Reading a minibinder's interface with a DinB family protein

The starting design is an 80-residue helical minibinder, and its target is a DinB family protein from a Dehalococcoidia bacterium. Every structure and outcome described here is a computed prediction, and none has been measured.

Target sequence: MDARDLLRAQLAWVHQLLDGTMSDCSQETADFQAEGWTVNPISGIYAHIPMTQDGIVHGLVQGRPTLLEAAGWAERLGIEAAGPRDDSSWAGKRFDLAVVRDYAAAVQSATDAFLADASDEVLERSMETPMGQQRALDVLANVGVTHVASHWGEIAALRGVQGEKGLPF

Starting binder sequence: SADEETAARLRRKLFAAGRFDGDPEKVLRLALTPEERRILRRMIRHYERLGGSAEEFYRSVGDFVSFALFYRRFAEEVLS

Computed backbone of the complex, before any changes:
């Protein structure tokens, strides 16, 4: 098994876990934010996950427009696609879970197709990032897999704070 | 080019300062060389041309994806 196969398996696994956690989460629970909390509502965190992966896979690695911008997902999610982005596109906001789930599925499908089809040269190409030089494969692992898993844990904890089941294990 | 090297160095400084506390004041207090400060002004000016504000720019430098996508545009449209 090479590094590409492991990355594809890891991305598929963390997205399956995320989808499982979100599949029985009510919109009310996902939108809840107690007074004084600095943590974002679950639905915002959930939307942030595919937004980040979309930006990395399409924008950074491939130099292409994101699905958010080019495939109508900004409109479906109710956010502005124009102009430079910052965290205001998702932080503190609430999102329709069904739309986020469809968006996340589209981003993961596109990511897996890219990884299946990309040459080793493309995946091993060094890229300048805000954290310095990294291989495209390493960016996808470090910011893709780790990012999804970390926010999945955050979502599960916020469900637990609200008296619901947290992580499935 | 010298400007490209300065911009890459500046980008890493801004991200490192912005990533962990969400406080743009730490970014504003960075000790920058005159060359870095000149490039920073060009970044902010370009961010404003794209429809953002200087305040939004300083909040964005701590977000990996937002800053990476902006920097790519800046390098292609301003530095090249």
């Amino acid at each position: 098994m090479d590094a590409r196969d492991l990355l594809r398996a890891q991305l598929a696994w963390v997205h399956q876990l995320l989808d499982g956690t979100m599949s029985d989460c009510s919109q009310e629970t996902a939108d809840f934010q107690a007074e004084g909390w600095t943590v974002n509502p679950i639905s915002g965190i959930y939307a942030h996950i595919p937004m980040t992966q979309d930006g990395i896979v399409h924008g950074l690695v491939q130099g292409r427009p994101t699905l958010l911008e080019a495939a109508g997902w900004a409109e479906r999610l109710g956010i502005e696609a124009a102009g430079p982005r910052d965290d205001s596109s998702w932080a503190g906001k609430r999102f329709d879970l069904a739309v986020v789930r469809d968006y996340a599925a589209a981003v993961q499908s596109a990511t897996d197709a890219f990884l299946a089809d990309a040459s080793d040269e493309v995946l091993e190409r060094s890229m300048e990032t805000p954290m310095g030089q990294q291989r495209a494969l390493d960016v996808l692992a470090n910011v893709g897999v780790t990012h999804v898993a970390s926010h999945w844990g955050e979502i599960a904890a916020l469900r637990g704070v609200q008296g619901e089941k947290g992580l499935p294990f | 080019s010298a400007d490209e090297e300065t911009a890459a160095r500046l980008r890493r400084k801004l991200f490192a300062a912005g990533r962990f506390d969400g406080d743009p004041e730490k970014v504003l207090r960075l000790a920058l060389t005159p060359e870095e400060r000149r490039i920073l002004r060009r970044m902010i000016r370009h961010y404003e041309r794209l429809g953002g504000s200087a305040e939004e720019f300083y909040r964005s430098v701590g977000d990996f994806v937002s800053f990476a996508l902006f920097y790519r545009r800046f390098a292609e449209e301003v530095l090249s």

The binder's first helix lies along the target's Glu128 to Gly132, a stretch that runs from a strand into a loop. There the binder's Arg11 hydrogen-bonds to the backbone, Arg12 forms a salt bridge with Glu128, and Phe15 rests against Pro130 and Met131. From its fifth helix, the binder's Phe64, Val65, Ala68 and Leu69 cover a largely nonpolar target surface that includes Ile56, Gly59, Leu60 and Pro130, while Arg72 hydrogen-bonds to the backbone of the target's Leu60. The third and fourth helices meet another target loop, around Pro84 and Asp86.

Each variant carries one mutation in the binder and is compared with the current lead, which at first is the starting design.

1. Is Phe15→Tyr predicted to harm or help the complex? It helps, and this variant becomes the current lead. Phenylalanine touches the target's Pro130 and Met131, whereas tyrosine lies against Glu128, Thr129 and Pro130. The binder's Arg19 gains a hydrogen bond to the Pro130 backbone, while its Arg11 loses one to the Glu128 backbone. The benefit may come from this rearrangement of neighbours, since nothing shows the new hydroxyl making a bond itself.

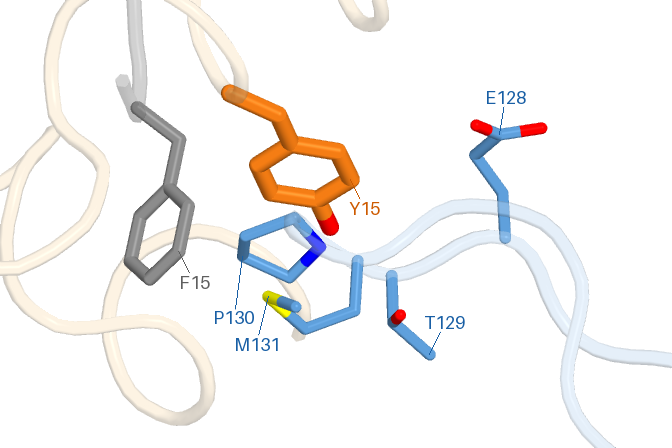
Phe15→Tyr beside the target's Glu128 to Met131, with the old side chain in gray, the new one in orange and target residues in blue. Each close-up shows one of several predicted models, with close polar atoms joined by dashes; some don't hold up in repeat predictions, and the text doesn't count them.

2. May I ask whether Phe20→Leu is bad news for predicted binding? Yes, it is. In the current lead, this loop phenylalanine touches the target's Met131, and leucine makes no lasting contact. The binder's Arg19 and Arg72 also lose their hydrogen bonds to the target backbone. The larger ring probably reaches the methionine more easily and helps steady the loop.

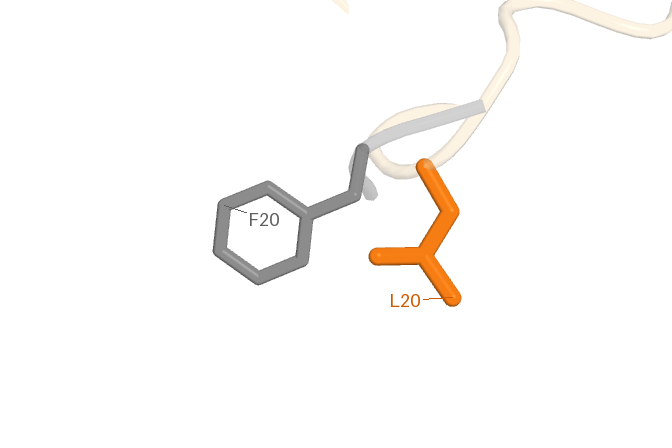
Phe20→Leu, with the old binder laid onto the new pose and no target residue near enough to draw.

3. Would you call Glu77→Lys favourable or unfavourable for modelled binding? Strongly unfavourable. The glutamate, late in the fifth helix, has no stable contact with the target, yet the variant cannot be placed with confidence. The contacts do not explain this. Reversing the charge might disturb the binder's own electrostatics.

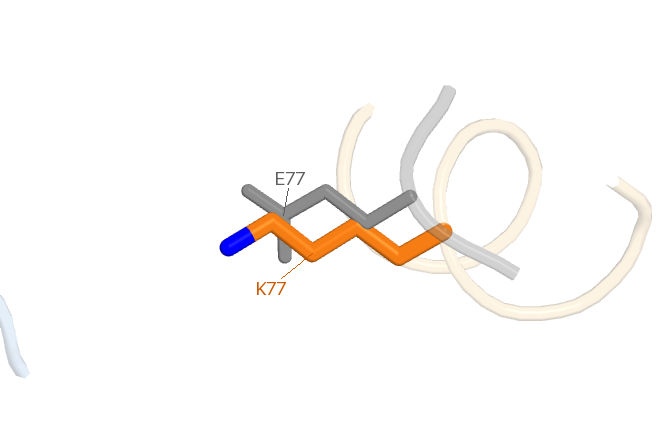
Glu77→Lys, with the variant laid onto the earlier design's pose and no target residue within drawing range.

4. How is predicted binding affected by Ala68→Leu? Very negatively. Alanine sits against the target's Leu60, and with leucine no reliable complex emerges. More hydrophobic surface helps only where there is room for it, and the fifth helix probably lies too close to the target here to admit a larger side chain.

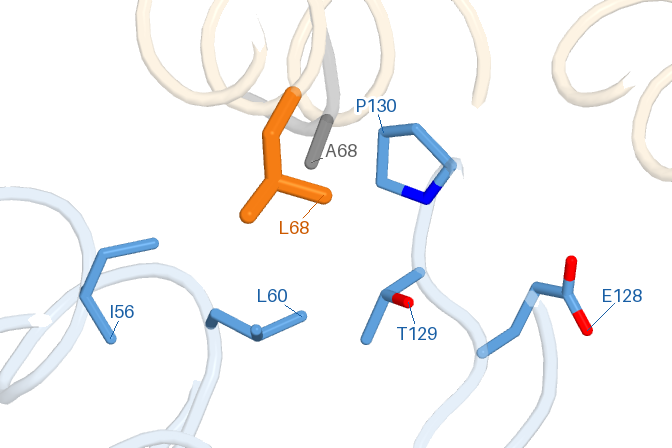
Ala68→Leu among the target's Ile56, Leu60, Glu128, Thr129 and Pro130.

5. Is Phe64→Asn harmful or helpful to the modelled complex? Very harmful. The ring lies against the target's Leu60, Thr129 and Pro130, and without it the binder's position becomes uncertain. A small polar amide presumably leaves this mostly nonpolar space underfilled, and would give up water with little in return.

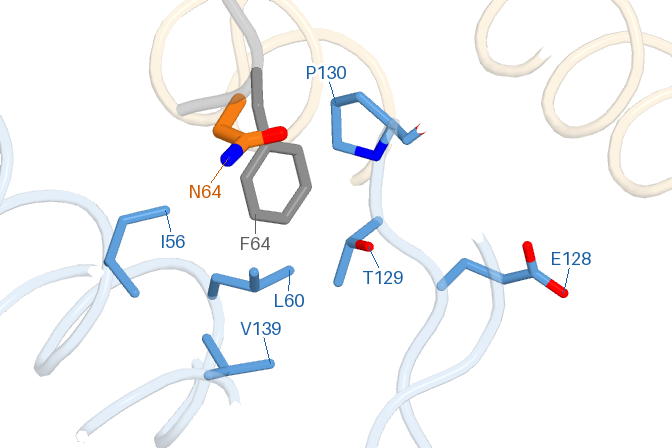
Phe64→Asn with the target's Ile56, Leu60, Glu128, Thr129, Pro130 and Val139.

6. Should we expect Arg12→Asn to be bad news for binding? Yes, the prediction worsens. Arginine lies against the target's Glu128 in the current lead. The variant adopts a different pose, in which asparagine only grazes the target's Gly59, Leu60 and Gly63. A long, positive side chain near that glutamate may help set the binder's orientation.

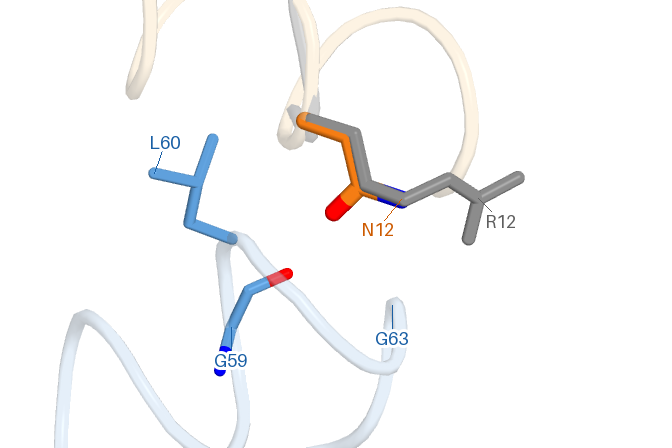
Arg12→Asn near the target's Gly59, Leu60 and Gly63, with the old binder laid onto the new pose.

7. Is Leu50→Arg favourable or unfavourable for predicted binding? Decidedly unfavourable. Leucine, on the third helix, rests on the target's Pro84, while the arginine variant finds no dependable pose. A proline ring is a natural partner for a compact hydrophobic group, and a long charged one is probably a poor substitute.

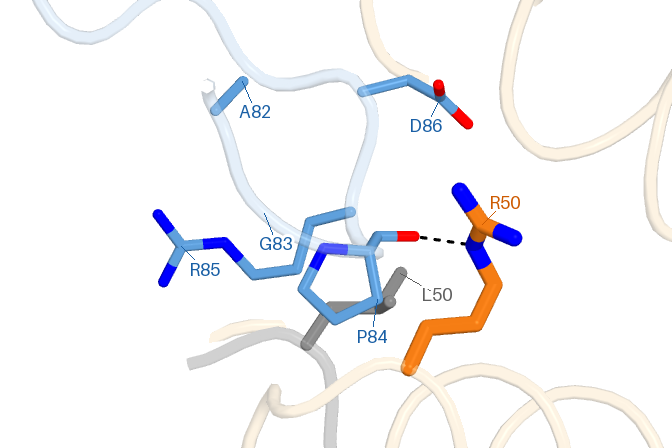
Leu50→Arg beside the target loop from Ala82 to Asp86.

8. What does Asp63→Arg do to predicted binding? It lowers it. This may surprise you, because the aspartate sits near a like charge, the target's Asp87, and arginine both touches that residue and forms a salt bridge with it. The contacts alone suggest a gain. Perhaps the aspartate, just ahead of the fifth helix, stabilises the start of that helix, as aspartates often do.

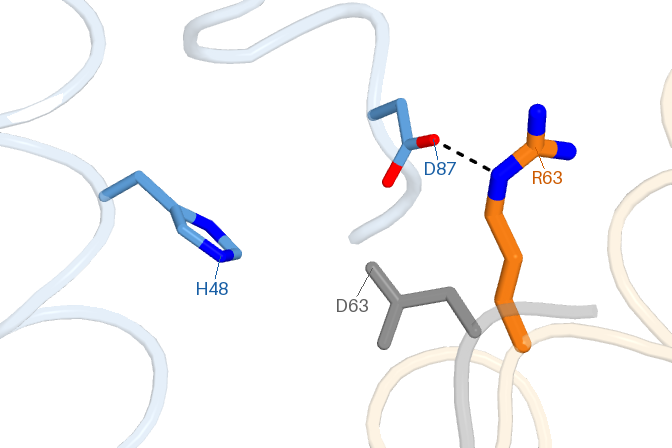
Asp63→Arg with the target's His48 and Asp87.

9. Does Arg72→Met harm or help the computed complex? It harms it greatly. Arginine hydrogen-bonds to the backbone of the target's Gly59 and touches Gly63, and the methionine variant has no trustworthy placement. Methionine keeps much of the length but cannot donate a hydrogen bond, which suggests that the polar tip matters.

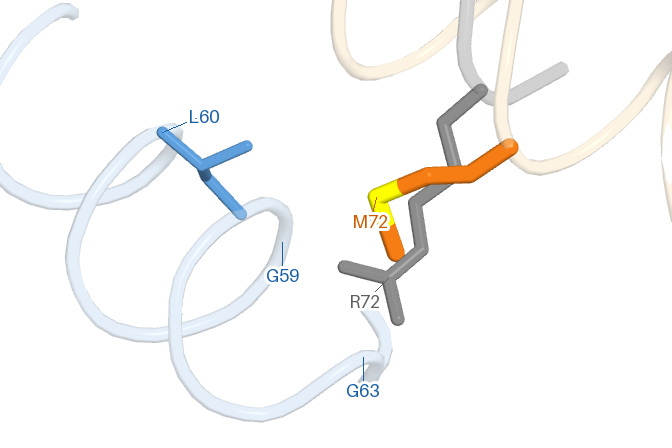
Arg72→Met facing the target's Gly59, Leu60 and Gly63.

10. And may I ask whether Arg11→Met is bad news for predicted binding? No, it is very good news, and this variant becomes the current lead. Arginine touches only the target's Glu128, whereas methionine lies along Glu128, Thr129 and Pro130. The first helix resettles: its Ala8 now meets the target's Glu128, its Arg12 moves from Glu128 to Gly132, and its Tyr15 leaves Glu128 and Thr129 and gains Met131. A flexible, uncharged chain seems to fit this stretch more snugly.

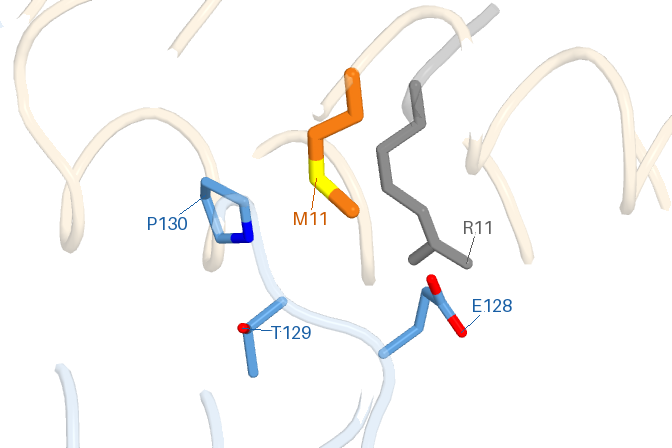
Arg11→Met along the target's Glu128, Thr129 and Pro130.

11. Would you judge Glu5→Ala favourable or unfavourable for modelled binding? Neither; it looks neutral, and the current lead stays. Neither side chain holds a contact with the target. The binder's Ser60 newly touches the target's Asp86, and its Phe64 the target's Ile56, to no clear benefit. This position probably lies outside the interface.

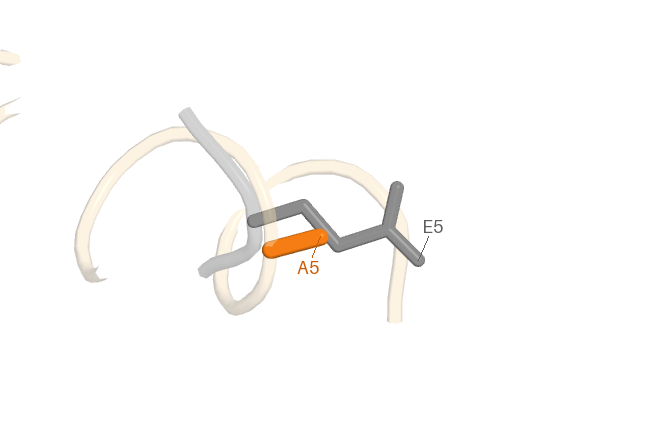
Glu5→Ala, with no target residue close enough to draw.

12. How does predicted binding respond to Arg19→Val? Very negatively. Arginine merely brushes the target's Met131, and valine has no persistent contact. The binder's Tyr71 and Arg72 lose their packing against the target's Glu128 and Leu60 respectively, although its Phe64 and Val65 each gain a neighbour. So faint a direct contact hardly explains the drop; a branched valine may alter the shape of the loop.

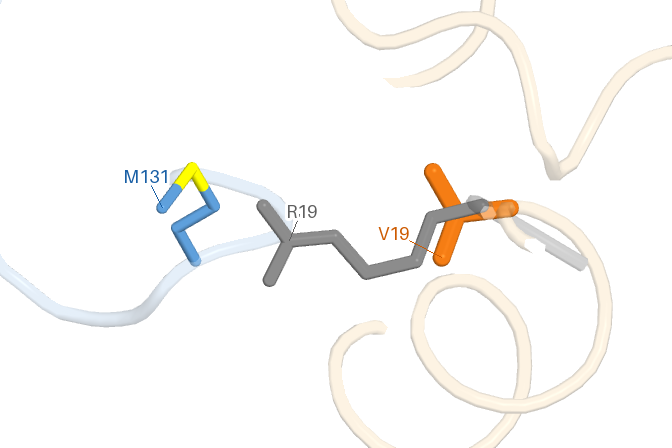
Arg19→Val near the target's Met131.

13. Is Met11→Val predicted to be harmful or helpful to the complex? Very harmful. Methionine spans the target's Glu128 to Pro130, while valine keeps hold of none of it. The contacts that the binder's Ala8, Arg12 and Tyr15 gained on methionine's arrival vanish too. Being hydrophobic is evidently not enough: valine is probably too short, and it also suits helices less well.

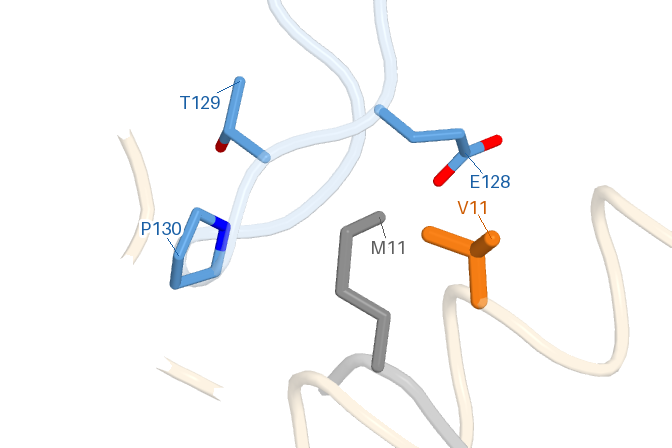
Met11→Val opposite the target's Glu128, Thr129 and Pro130.

14. Is Met11→Phe, if I may ask, bad news for predicted binding? Yes, though less so than valine. The ring reaches the same target residues as methionine, Glu128, Thr129 and Pro130. However, the binder's Ala8 loses the target's Glu128, its Phe67 loses Pro130, and its Val65 replaces Leu69 against the target's Gly55. A rigid ring appears to supply the reach while pushing its neighbours out of place.

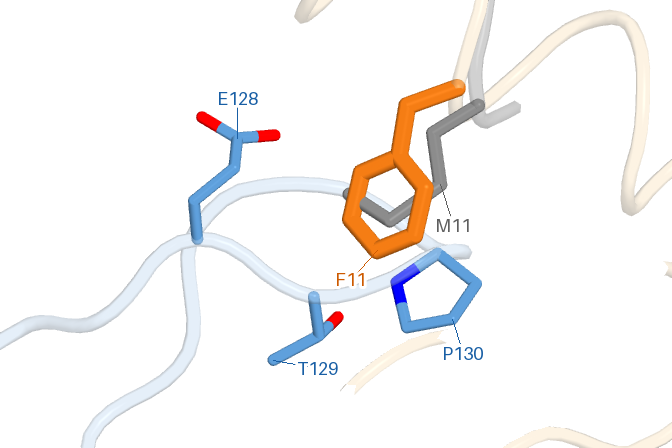
Met11→Phe against the target's Glu128, Thr129 and Pro130.

15. Is Tyr15→Phe favourable or unfavourable for computed binding? Favourable, and this variant becomes the current lead, keeping Met11. Both rings touch the target's Pro130 and Met131, and the binder's Ser66 trades a hydrogen bond to the target's Arg85 backbone for simple contact. Notice that this undoes the first mutation. Tyrosine does better alongside Arg11, and phenylalanine alongside Met11. With methionine covering the target's Glu128 and Thr129, the ring has only nonpolar partners, so its hydroxyl may have become a burden.

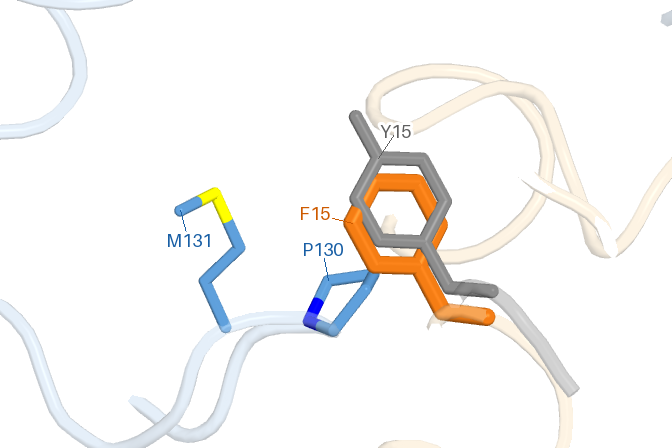
Tyr15→Phe beside the target's Pro130 and Met131.

16. How is modelled binding affected by Arg72→Asn? Very negatively. Arginine now hydrogen-bonds to the backbone of the target's Leu60 and lies against Leu60 and Gly63, despite the like charge of the target's Arg125 nearby. Asparagine makes only glancing contact with Leu60 and Glu128. Taken with the methionine variant, this suggests that the position needs both length and a hydrogen-bond donor.

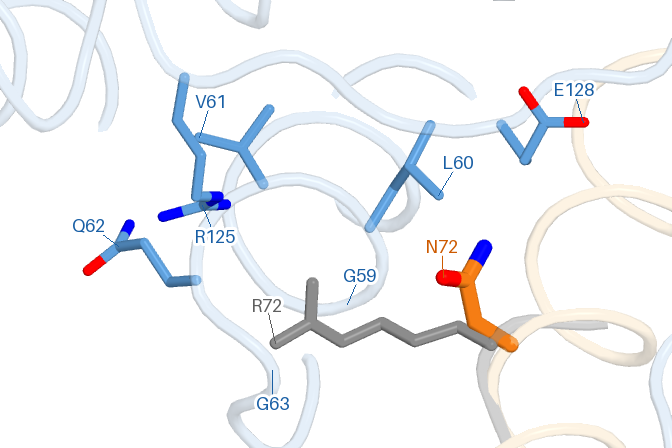
Arg72→Asn with the target's Gly59 to Gly63, Arg125 and Glu128.

17. Does Leu69→Gly harm or help the predicted complex? It harms it severely. Leucine covers the target's Gly55, Gly59 and Leu60, and with glycine no convincing pose remains. The two target glycines leave an open patch on their helix that a binder side chain can fill. Removing leucine probably empties that patch and loosens the binder's own helix as well.

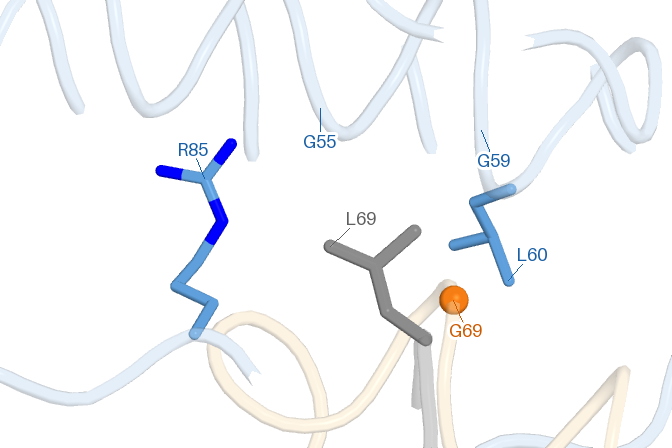
Leu69→Gly near the target's Gly55, Gly59, Leu60 and Arg85, with the variant laid onto the earlier design's pose.

18. Would Phe64→Met be bad news for predicted binding? Yes, very bad news. Phenylalanine touches the target's Thr129, Pro130, Met131 and Val143, and methionine keeps only Pro130 and Met131. The binder's Glu56 no longer sits close to the like-charged target Asp86, but that does not compensate. Since asparagine also fares badly here, the site seems to need the breadth of the ring.

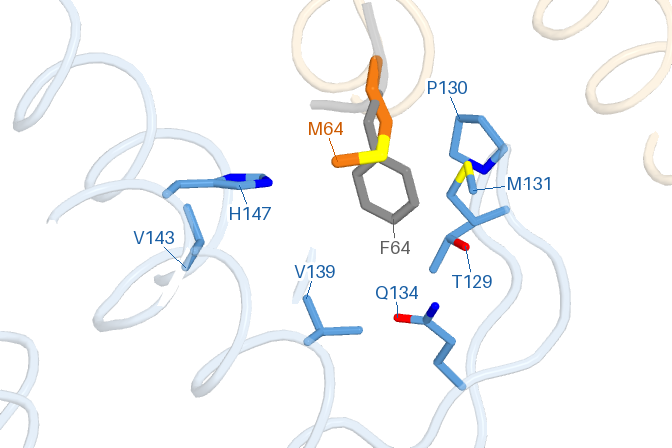
Phe64→Met among the target's Thr129, Pro130, Met131, Gln134, Val139, Val143 and His147.

The best design overall is variant 15. It differs from the start only by Arg11→Met, yet its predicted binding is far better, and its interface is modelled with confidence.

Final binder sequence: SADEETAARLMRKLFAAGRFDGDPEKVLRLALTPEERRILRRMIRHYERLGGSAEEFYRSVGDFVSFALFYRRFAEEVLS

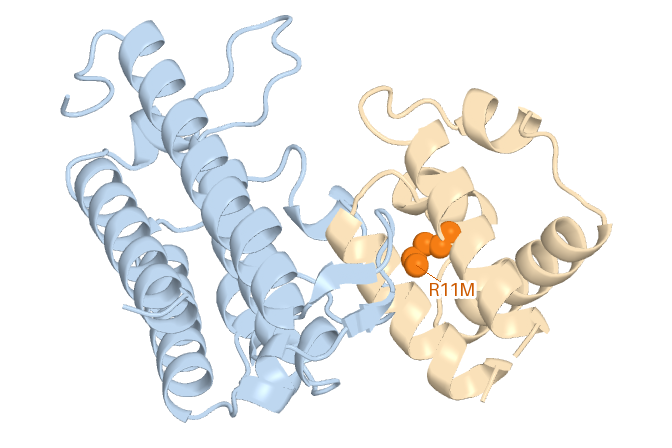
The whole final complex, with the target in pale blue, the binder in pale orange and the side chain that differs from the start as orange spheres.

So what does this target want from a binder? Along the target's Glu128 to Gly132, the predictions favour a long, flexible, nonpolar side chain at binder position 11, where methionine beats arginine, valine and phenylalanine. Beside it, they favour phenylalanine at 15 and arginine at 12, which forms a salt bridge with the target's Glu128 in the final design.

The binder's fifth helix carries much of the remaining interface. The predictions favour a broad aromatic ring at 64, a small side chain at 68, leucine at 69 over the target's glycines, and arginine at 72 to reach the target's backbone. On the third helix, they favour keeping leucine at 50 against the target's Pro84.

They argue against crowding position 68, shrinking 64 or 69, and assuming that a new salt bridge, as at 63, must be a gain. They also favour keeping the binder's Arg19, Phe20 and Glu77, which have little or no contact with the target in the final design. And as position 15 shows, a side chain preferred in one setting is worth testing again once its neighbour changes.